User: What chemical problem does this site on the Acinetobacter META domain protein pose for an 86-residue minibinder?

Target sequence: MFKQILMASVIGSSVLFTACTNMPDQGNTTVDVVQAQLLDRNWTVTYIGNTEIVKTSQAVQTLPSLMLESATQRFSGTDGCNRIMGSYQLTNKGLVFGQMASTRMACLNPSNQQVAAAYNEALAKVSAYQVYHKTLKLLDRHGNVVMQLSSPAPLR

Starting binder: PSPRELFLAQYAEQIRKFRKEYPNVSDRDAIYVWVFALADKGVKDAELVAELFSRVFGRKRVKEVFEELKGSLRTELAKRVGKVLQ

The two are predicted to dock like this:
Amino acid sequence: MFKQILMASVIGSSVLFTACTNMPDQGNTTVDVVQAQLLDRNWTVTYIGNTEIVKTSQAVQTLPSLMLESATQRFSGTDGCNRIMGSYQLTNKGLVFGQMASTRMACLNPSNQQVAAAYNEALAKVSAYQVYHKTLKLLDRHGNVVMQLSSPAPLR
Amino acid sequence: PSPRELFLAQYAEQIRKFRKEYPNVSDRDAIYVWVFALADKGVKDAELVAELFSRVFGRKRVKEVFEELKGSLRTELAKRVGKVLQ
């Protein structure tokens, strides 16, 4: 009895207990894949709220964009008029932007001015994100999609 | 004044105003945001941009910053400015 318990505790129980307790958490692997799809990629805005943003010669001449750098934990982007950069905080499903700085260059195109205002208003509300393939959705605290972005097509 | 001097005067003033408005933004981040902003405006003359930044930040500081940014330079303009400063 004593030798059987000791042998089972050291070899059998330790191996089974260690194997059960050391099994990796599959949830962390899923989070890493999703964050890898988000980070270090240029995202071009396709919608702000329910408004589609399309580049035309007459209206929006510069599409808004966003990139989150993993190495620096800084974001950068354009609102279509001016360059914006700041910090971000990323959790499993949460994303919050800290507004650090923006250039103040003249923006003479009225459509780009309207888009820039909408972009900055939406970005300030972001609290969460969803990534699926080449689509990024930014959500507010109520779960509303405030911005939708796409990754650029691969160069050929 | 020449088109070159007008460019330098205009953007140097804007960058100095930016630095006053955002005193907590580092020289690295200021140079990063402004090289991309100039690229967004279609500026292609890397020697002119290197001169601009040198006037605002000092050439030695600009060289240090572009070396630090080496892996983060994603526009053709930014890459060419880095080469001009070598």

Reply: Its strands and a neighboring loop mix greasy methionines with positively charged arginines, so a binder must accommodate both. The target's Met85 lies near its Arg74 and Arg83, while its Arg104 and Met105 sit in the loop. Nothing here has been made or assayed; all structures and binding effects are predictions.

User: Each round modifies the parent, the best binder so far. What comes of Tyr11 to His with Val33 to Met?

Reply: Predicted binding is about the same, so the parent stays. On helix 2, Met33 trades valine's contact with target Arg83 for Ile84, Ala101 and Ser102, keeping Met85. His11, on helix 1, loses a faint touch on target Met105. The effects may offset each other.

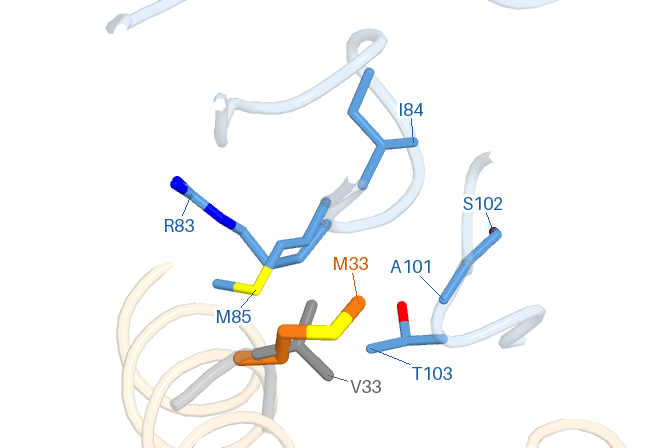
Val33 to Met near target Ile84, Met85 and Ala101, with the old side chain gray, the new orange and target residues blue. Dashes in these pictures mark polar contacts in a single prediction; the description keeps to bonds found in a majority of the models.

User: And Asp29 to Ala with the binder's Arg74 to Gln?

Reply: This is a poorer predicted binder. Ala29, on helix 2, cannot form aspartate's salt bridge to the target's Arg74, and Gln74, in a binder loop, loses contact with target Met67. Either loss could matter.

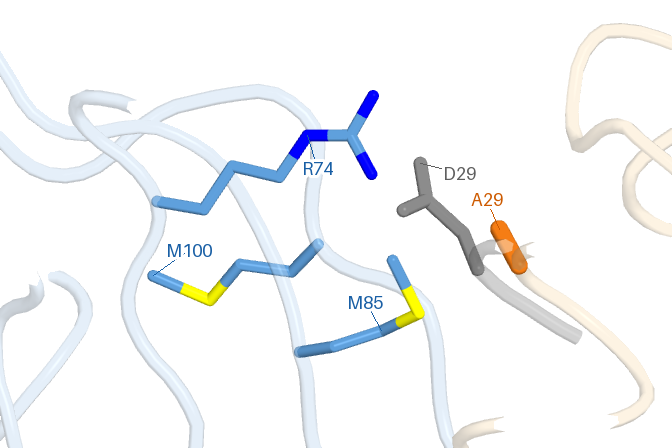
Asp29 to Ala beside target Arg74 and Met85.

User: What about Asn24 to Asp and Tyr32 to Asp?

Reply: Predicted binding hardly changes, and neither is kept. Loop position 24 has no stable contact either way. On helix 2, Asp32 gives up tyrosine's hydrogen bond to target Glu69 and its packing against Met85, though new contacts elsewhere may compensate.

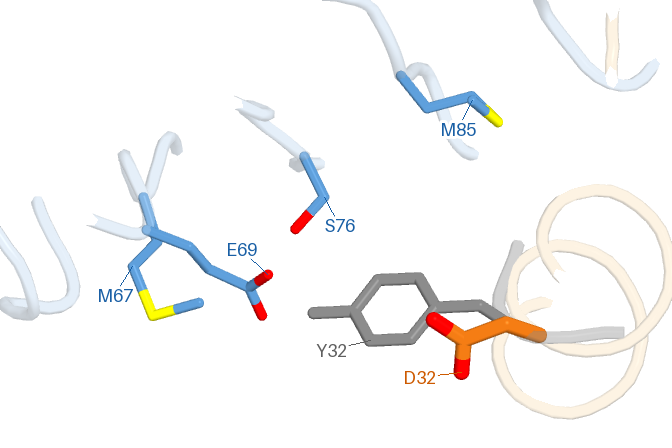
Tyr32 to Asp near target Glu69 and Met85.

User: How does Val33 to Met fare with Phe36 to Leu?

Reply: The pair is predicted to bind better and becomes the parent. Met33 stretches across target Ile84, Met85 and Ala101 through Thr103, while Leu36, a turn along the helix, keeps phenylalanine's contact with Arg83. A long, flexible side chain plausibly fills this patch better than valine. Yet Met33 brought no predicted gain alongside His11, so the credit belongs to the pair.

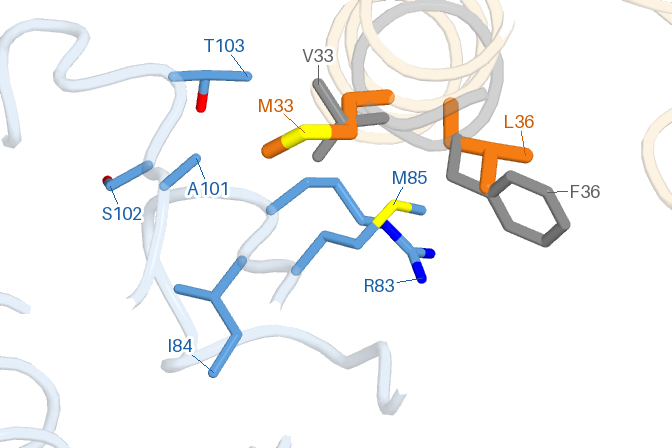
Val33 to Met and Phe36 to Leu against target Arg83, Met85 and Thr103.

User: What follows from Gln14 to Glu and Tyr22 to Phe?

Reply: Predicted binding stays level, leaving the parent in place. Phe22, in a loop, loses tyrosine's hydrogen bond to the target's Ser102 backbone but lies against Ala101 and Ser102, so the hydroxyl seems dispensable. Position 14, on helix 1, only grazes the target.

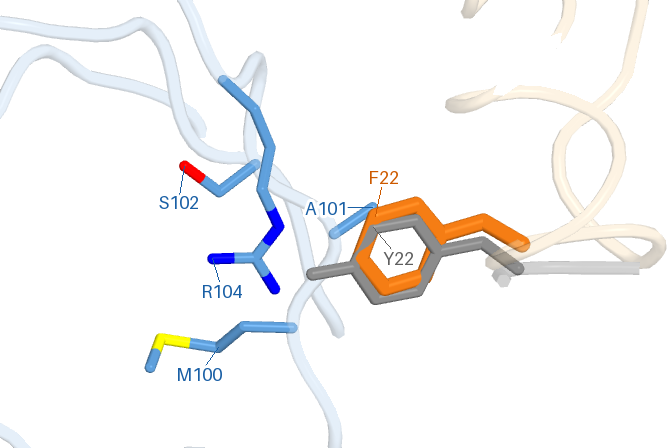
Tyr22 to Phe beside target Ala101 and Ser102.

User: And Met33 to Phe with Lys70 to Ala?

Reply: These give a poorer predicted binder. Phe33 gains target Arg83 but loses Ala101, and the binder's Asp29 and Tyr32 slip off target Met85. A rigid ring may crowd its neighbors. Position 70, on helix 4, makes no lasting contact.

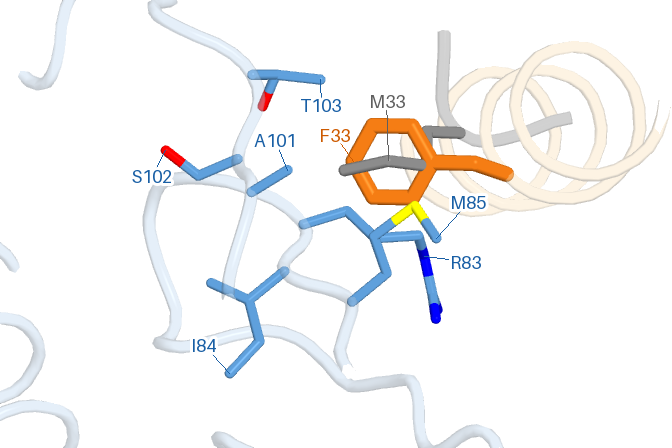
Met33 to Phe among target Arg83, Met85 and Ala101.

User: What about Asp29 to Glu and Asp40 to Leu?

Reply: The design is predicted to bind worse. Glu29 preserves the salt bridge to target Arg74. Leu40, on helix 2, touches target Thr62, Asn82 and Arg83 but cannot pair with the arginine's charge, which is the likelier cost.

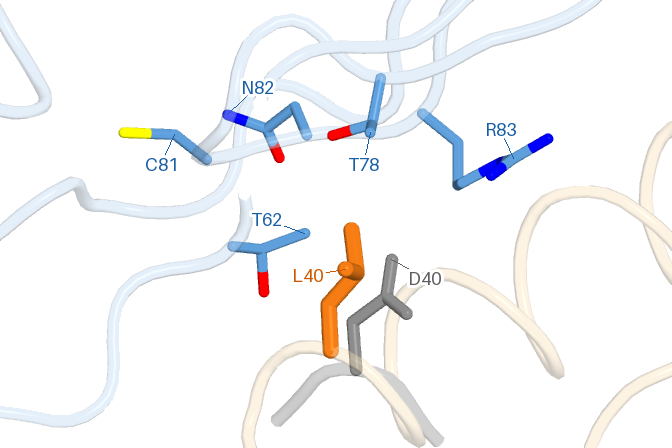
Asp40 to Leu near target Thr62, Asn82 and Arg83.

User: How about Phe18 to Met with Trp34 to Phe?

Reply: Predicted binding is essentially unchanged, and the parent remains. Phe34, on helix 2, covers target Thr103 and Met105 as tryptophan does. Met18, on helix 1, only brushes the target's Ala101 to Thr103 stretch where phenylalanine rests, but new hydrogen bonds from binder Gln14 to the target backbone may compensate.

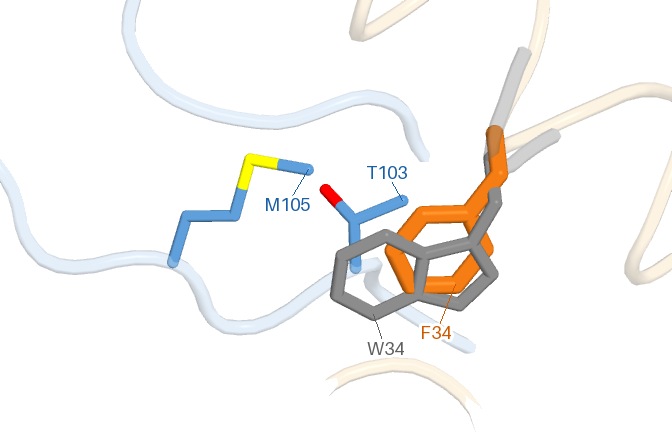
Trp34 to Phe against target Thr103 and Met105.

User: What do Gln14 to Lys and Asp29 to Arg do?

Reply: They make a poorer predicted binder. Arg29 finds a salt bridge with target Glu69, but replaces attraction to target Arg74 with a probably unfavorable meeting of positive charges. Lys14 loses a marginal touch on target Met105.

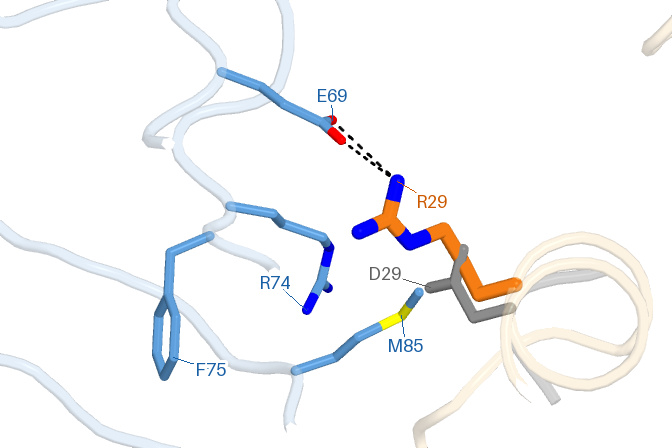
Asp29 to Arg near target Glu69 and Arg74.

User: And Phe18 to Trp with Met33 to Gly?

Reply: This variant is predicted to bind far worse. Glycine leaves only glancing contacts where methionine spans the patch, and it tends to destabilize helices. Trp18 reaches target Met85 and hydrogen-bonds to the Ser102 backbone, apparently without making up the loss.

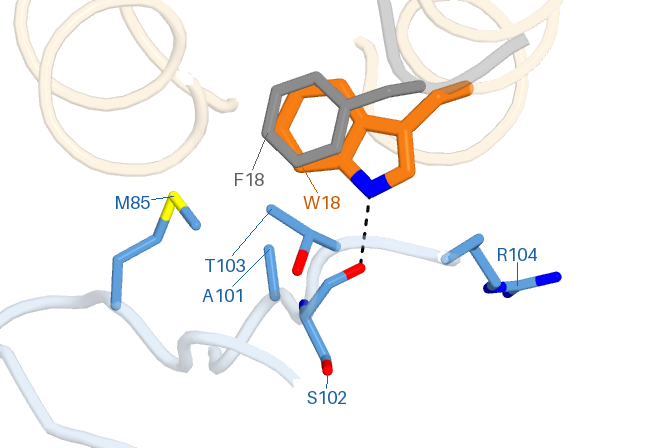
Phe18 to Trp near target Met85, Ser102 and Thr103.

User: What happens with Met33 to Ala and Asp40 to Glu?

Reply: The result is a much poorer predicted binder. Ala33 retains only target Met85, while Glu40 still pairs with Arg83. Alanine suits helices, so lost packing is a plausible cause, though Glu40 may contribute.

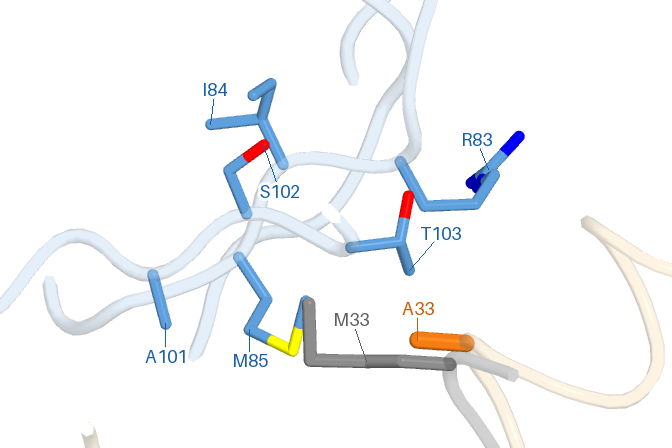
Met33 to Ala facing target Ile84, Met85 and Ala101 through Thr103.

User: What about Asp29 to Tyr and Leu36 to Glu?

Reply: Together they are predicted to bind worse. Tyr29 lies against target Arg74 and Met85 but forfeits the salt bridge. Glu36 touches target Arg83, as leucine does, without forming a charge pair in return.

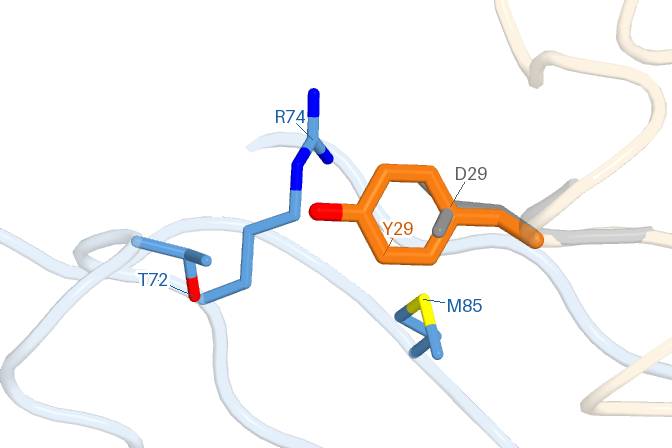
Asp29 to Tyr beside target Arg74 and Met85.

User: And Asp29 to Ser with Asp40 to Pro?

Reply: That is a far poorer predicted binder. The salt bridges to target Arg74 and Arg83 both vanish. Ser29 still touches target Met85, but Pro40 has no stable contact and may distort helix 2.

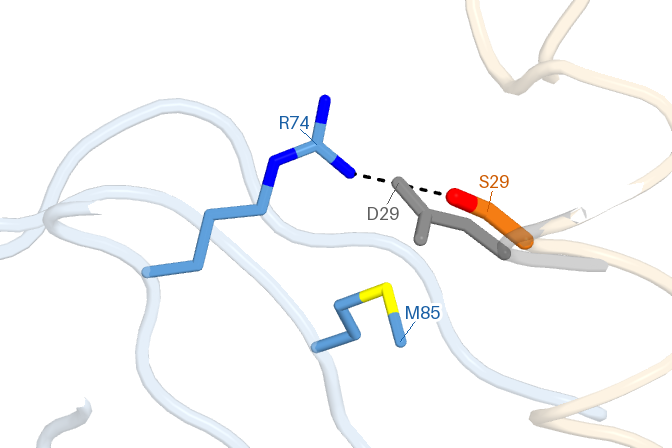
Asp29 to Ser beside target Arg74 and Met85.

User: How does Tyr22 to Phe fare with Lys41 to Asp?

Reply: It is predicted to bind much worse. Phe22 again loses the hydrogen bond to target Ser102, which was tolerated earlier, so suspicion falls on Asp41. On helix 2, this short acid scarcely reaches target Met105, where lysine's long carbon chain rests.

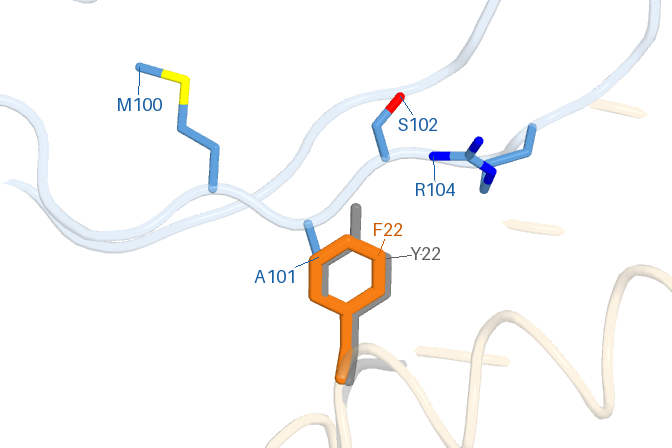
Tyr22 to Phe near target Ala101 and Ser102.

User: What comes of Gln14 to Asp and Trp34 to Leu?

Reply: A much poorer predicted binder emerges. Leu34 keeps target Thr103 but loses Met105, which both aromatic side chains reach, suggesting that a ring suits this spot. Asp14 only skims target Met105 and Ala106, although it could also weaken helix 1.

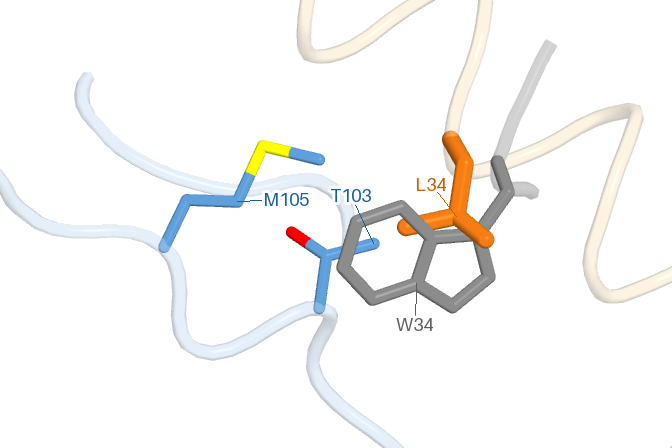
Trp34 to Leu near target Thr103 and Met105.

User: And Leu36 to Ser with Asp40 to Glu?

Reply: This pair is predicted to bind worse. Ser36 still touches target Arg83 and Glu40 keeps the salt bridge, so the contacts offer no clear explanation. Serine may simply bury less of the arginine's carbon chain.

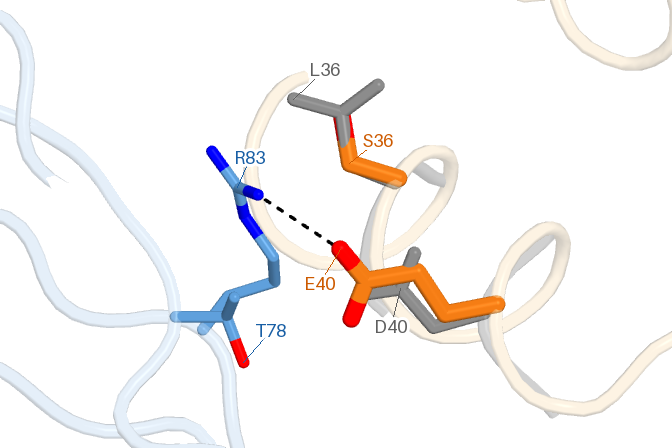
Leu36 to Ser and Asp40 to Glu beside target Thr78 and Arg83.

User: What about Met33 to Phe with Lys70 to Ser?

Reply: It is a poorer predicted binder. Phe33 again swaps target Ala101 for Arg83, and binder Phe18 loses target Thr103. Ser70 stays clear of the target. The repeat implicates the ring, though both Phe33 variants also lack Lys70.

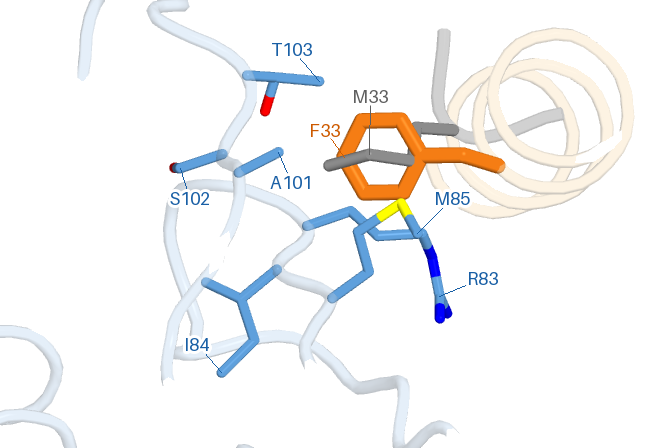
Met33 to Phe among target Arg83, Met85 and Ala101.

User: And Leu52 to Ala with Lys60 to Glu?

Reply: This design is predicted to bind better and becomes the parent. Neither position, on helices 3 and 4 respectively, holds a contact with the target before or after. Binder Lys41 gains a hydrogen bond to the target's Cys81 backbone, perhaps through a shift in the fold, but the cause is unclear.

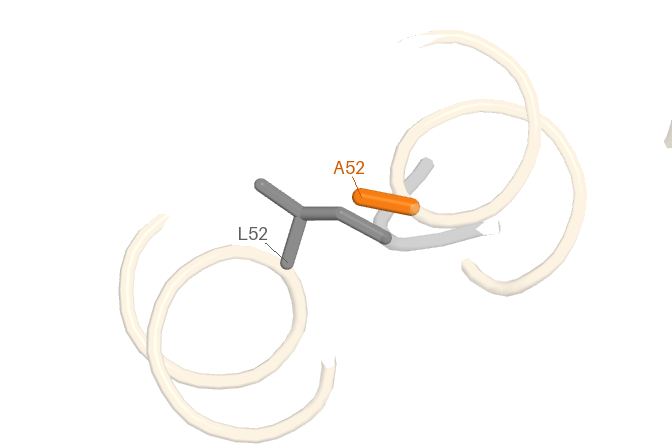
Leu52 to Ala, with no target residue close enough to draw.

User: Which design comes out best overall?

Reply: The one carrying Val33 to Met, Phe36 to Leu, Leu52 to Ala and Lys60 to Glu. It is a far better predicted binder than the start, with a confidently modelled interface.

Its sequence: PSPRELFLAQYAEQIRKFRKEYPNVSDRDAIYMWVLALADKGVKDAELVAEAFSRVFGRERVKEVFEELKGSLRTELAKRVGKVLQ

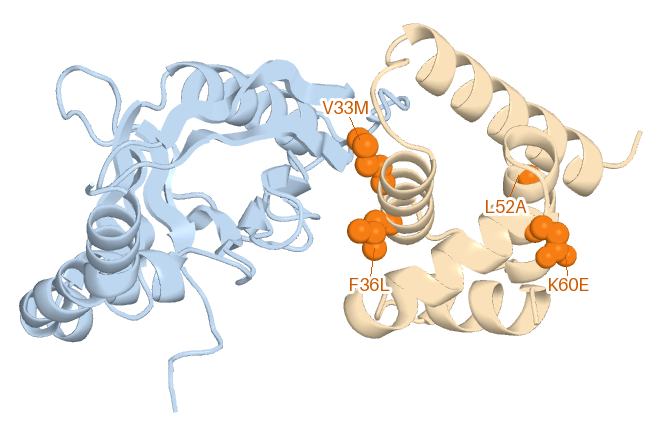
The final complex, target pale blue and binder pale orange, with side chains that differ from the start as orange spheres.

User: What does this target want from a binder?

Reply: The predictions favor a helix with a hydrophobic center flanked by acids. Binder Asp29 and Asp40 pair with target Arg74 and Arg83. Between them, flexible Met33 spans target Arg83 to Met85 and Ala101 to Thr103, while Leu36 lies against Arg83. Along the target loop, an aromatic at binder position 34 and the long Lys41 cover Met105, with binder Phe18 and Tyr22 packing nearby and Glu21 pairing with target Arg104.

Since substitutions come in pairs, individual preferences remain inferences. The predictions argue against removing either flanking acid, a tiny residue or a ring at binder position 33, leucine at 34, serine or glutamate at 36, proline at 40 and aspartate at 41.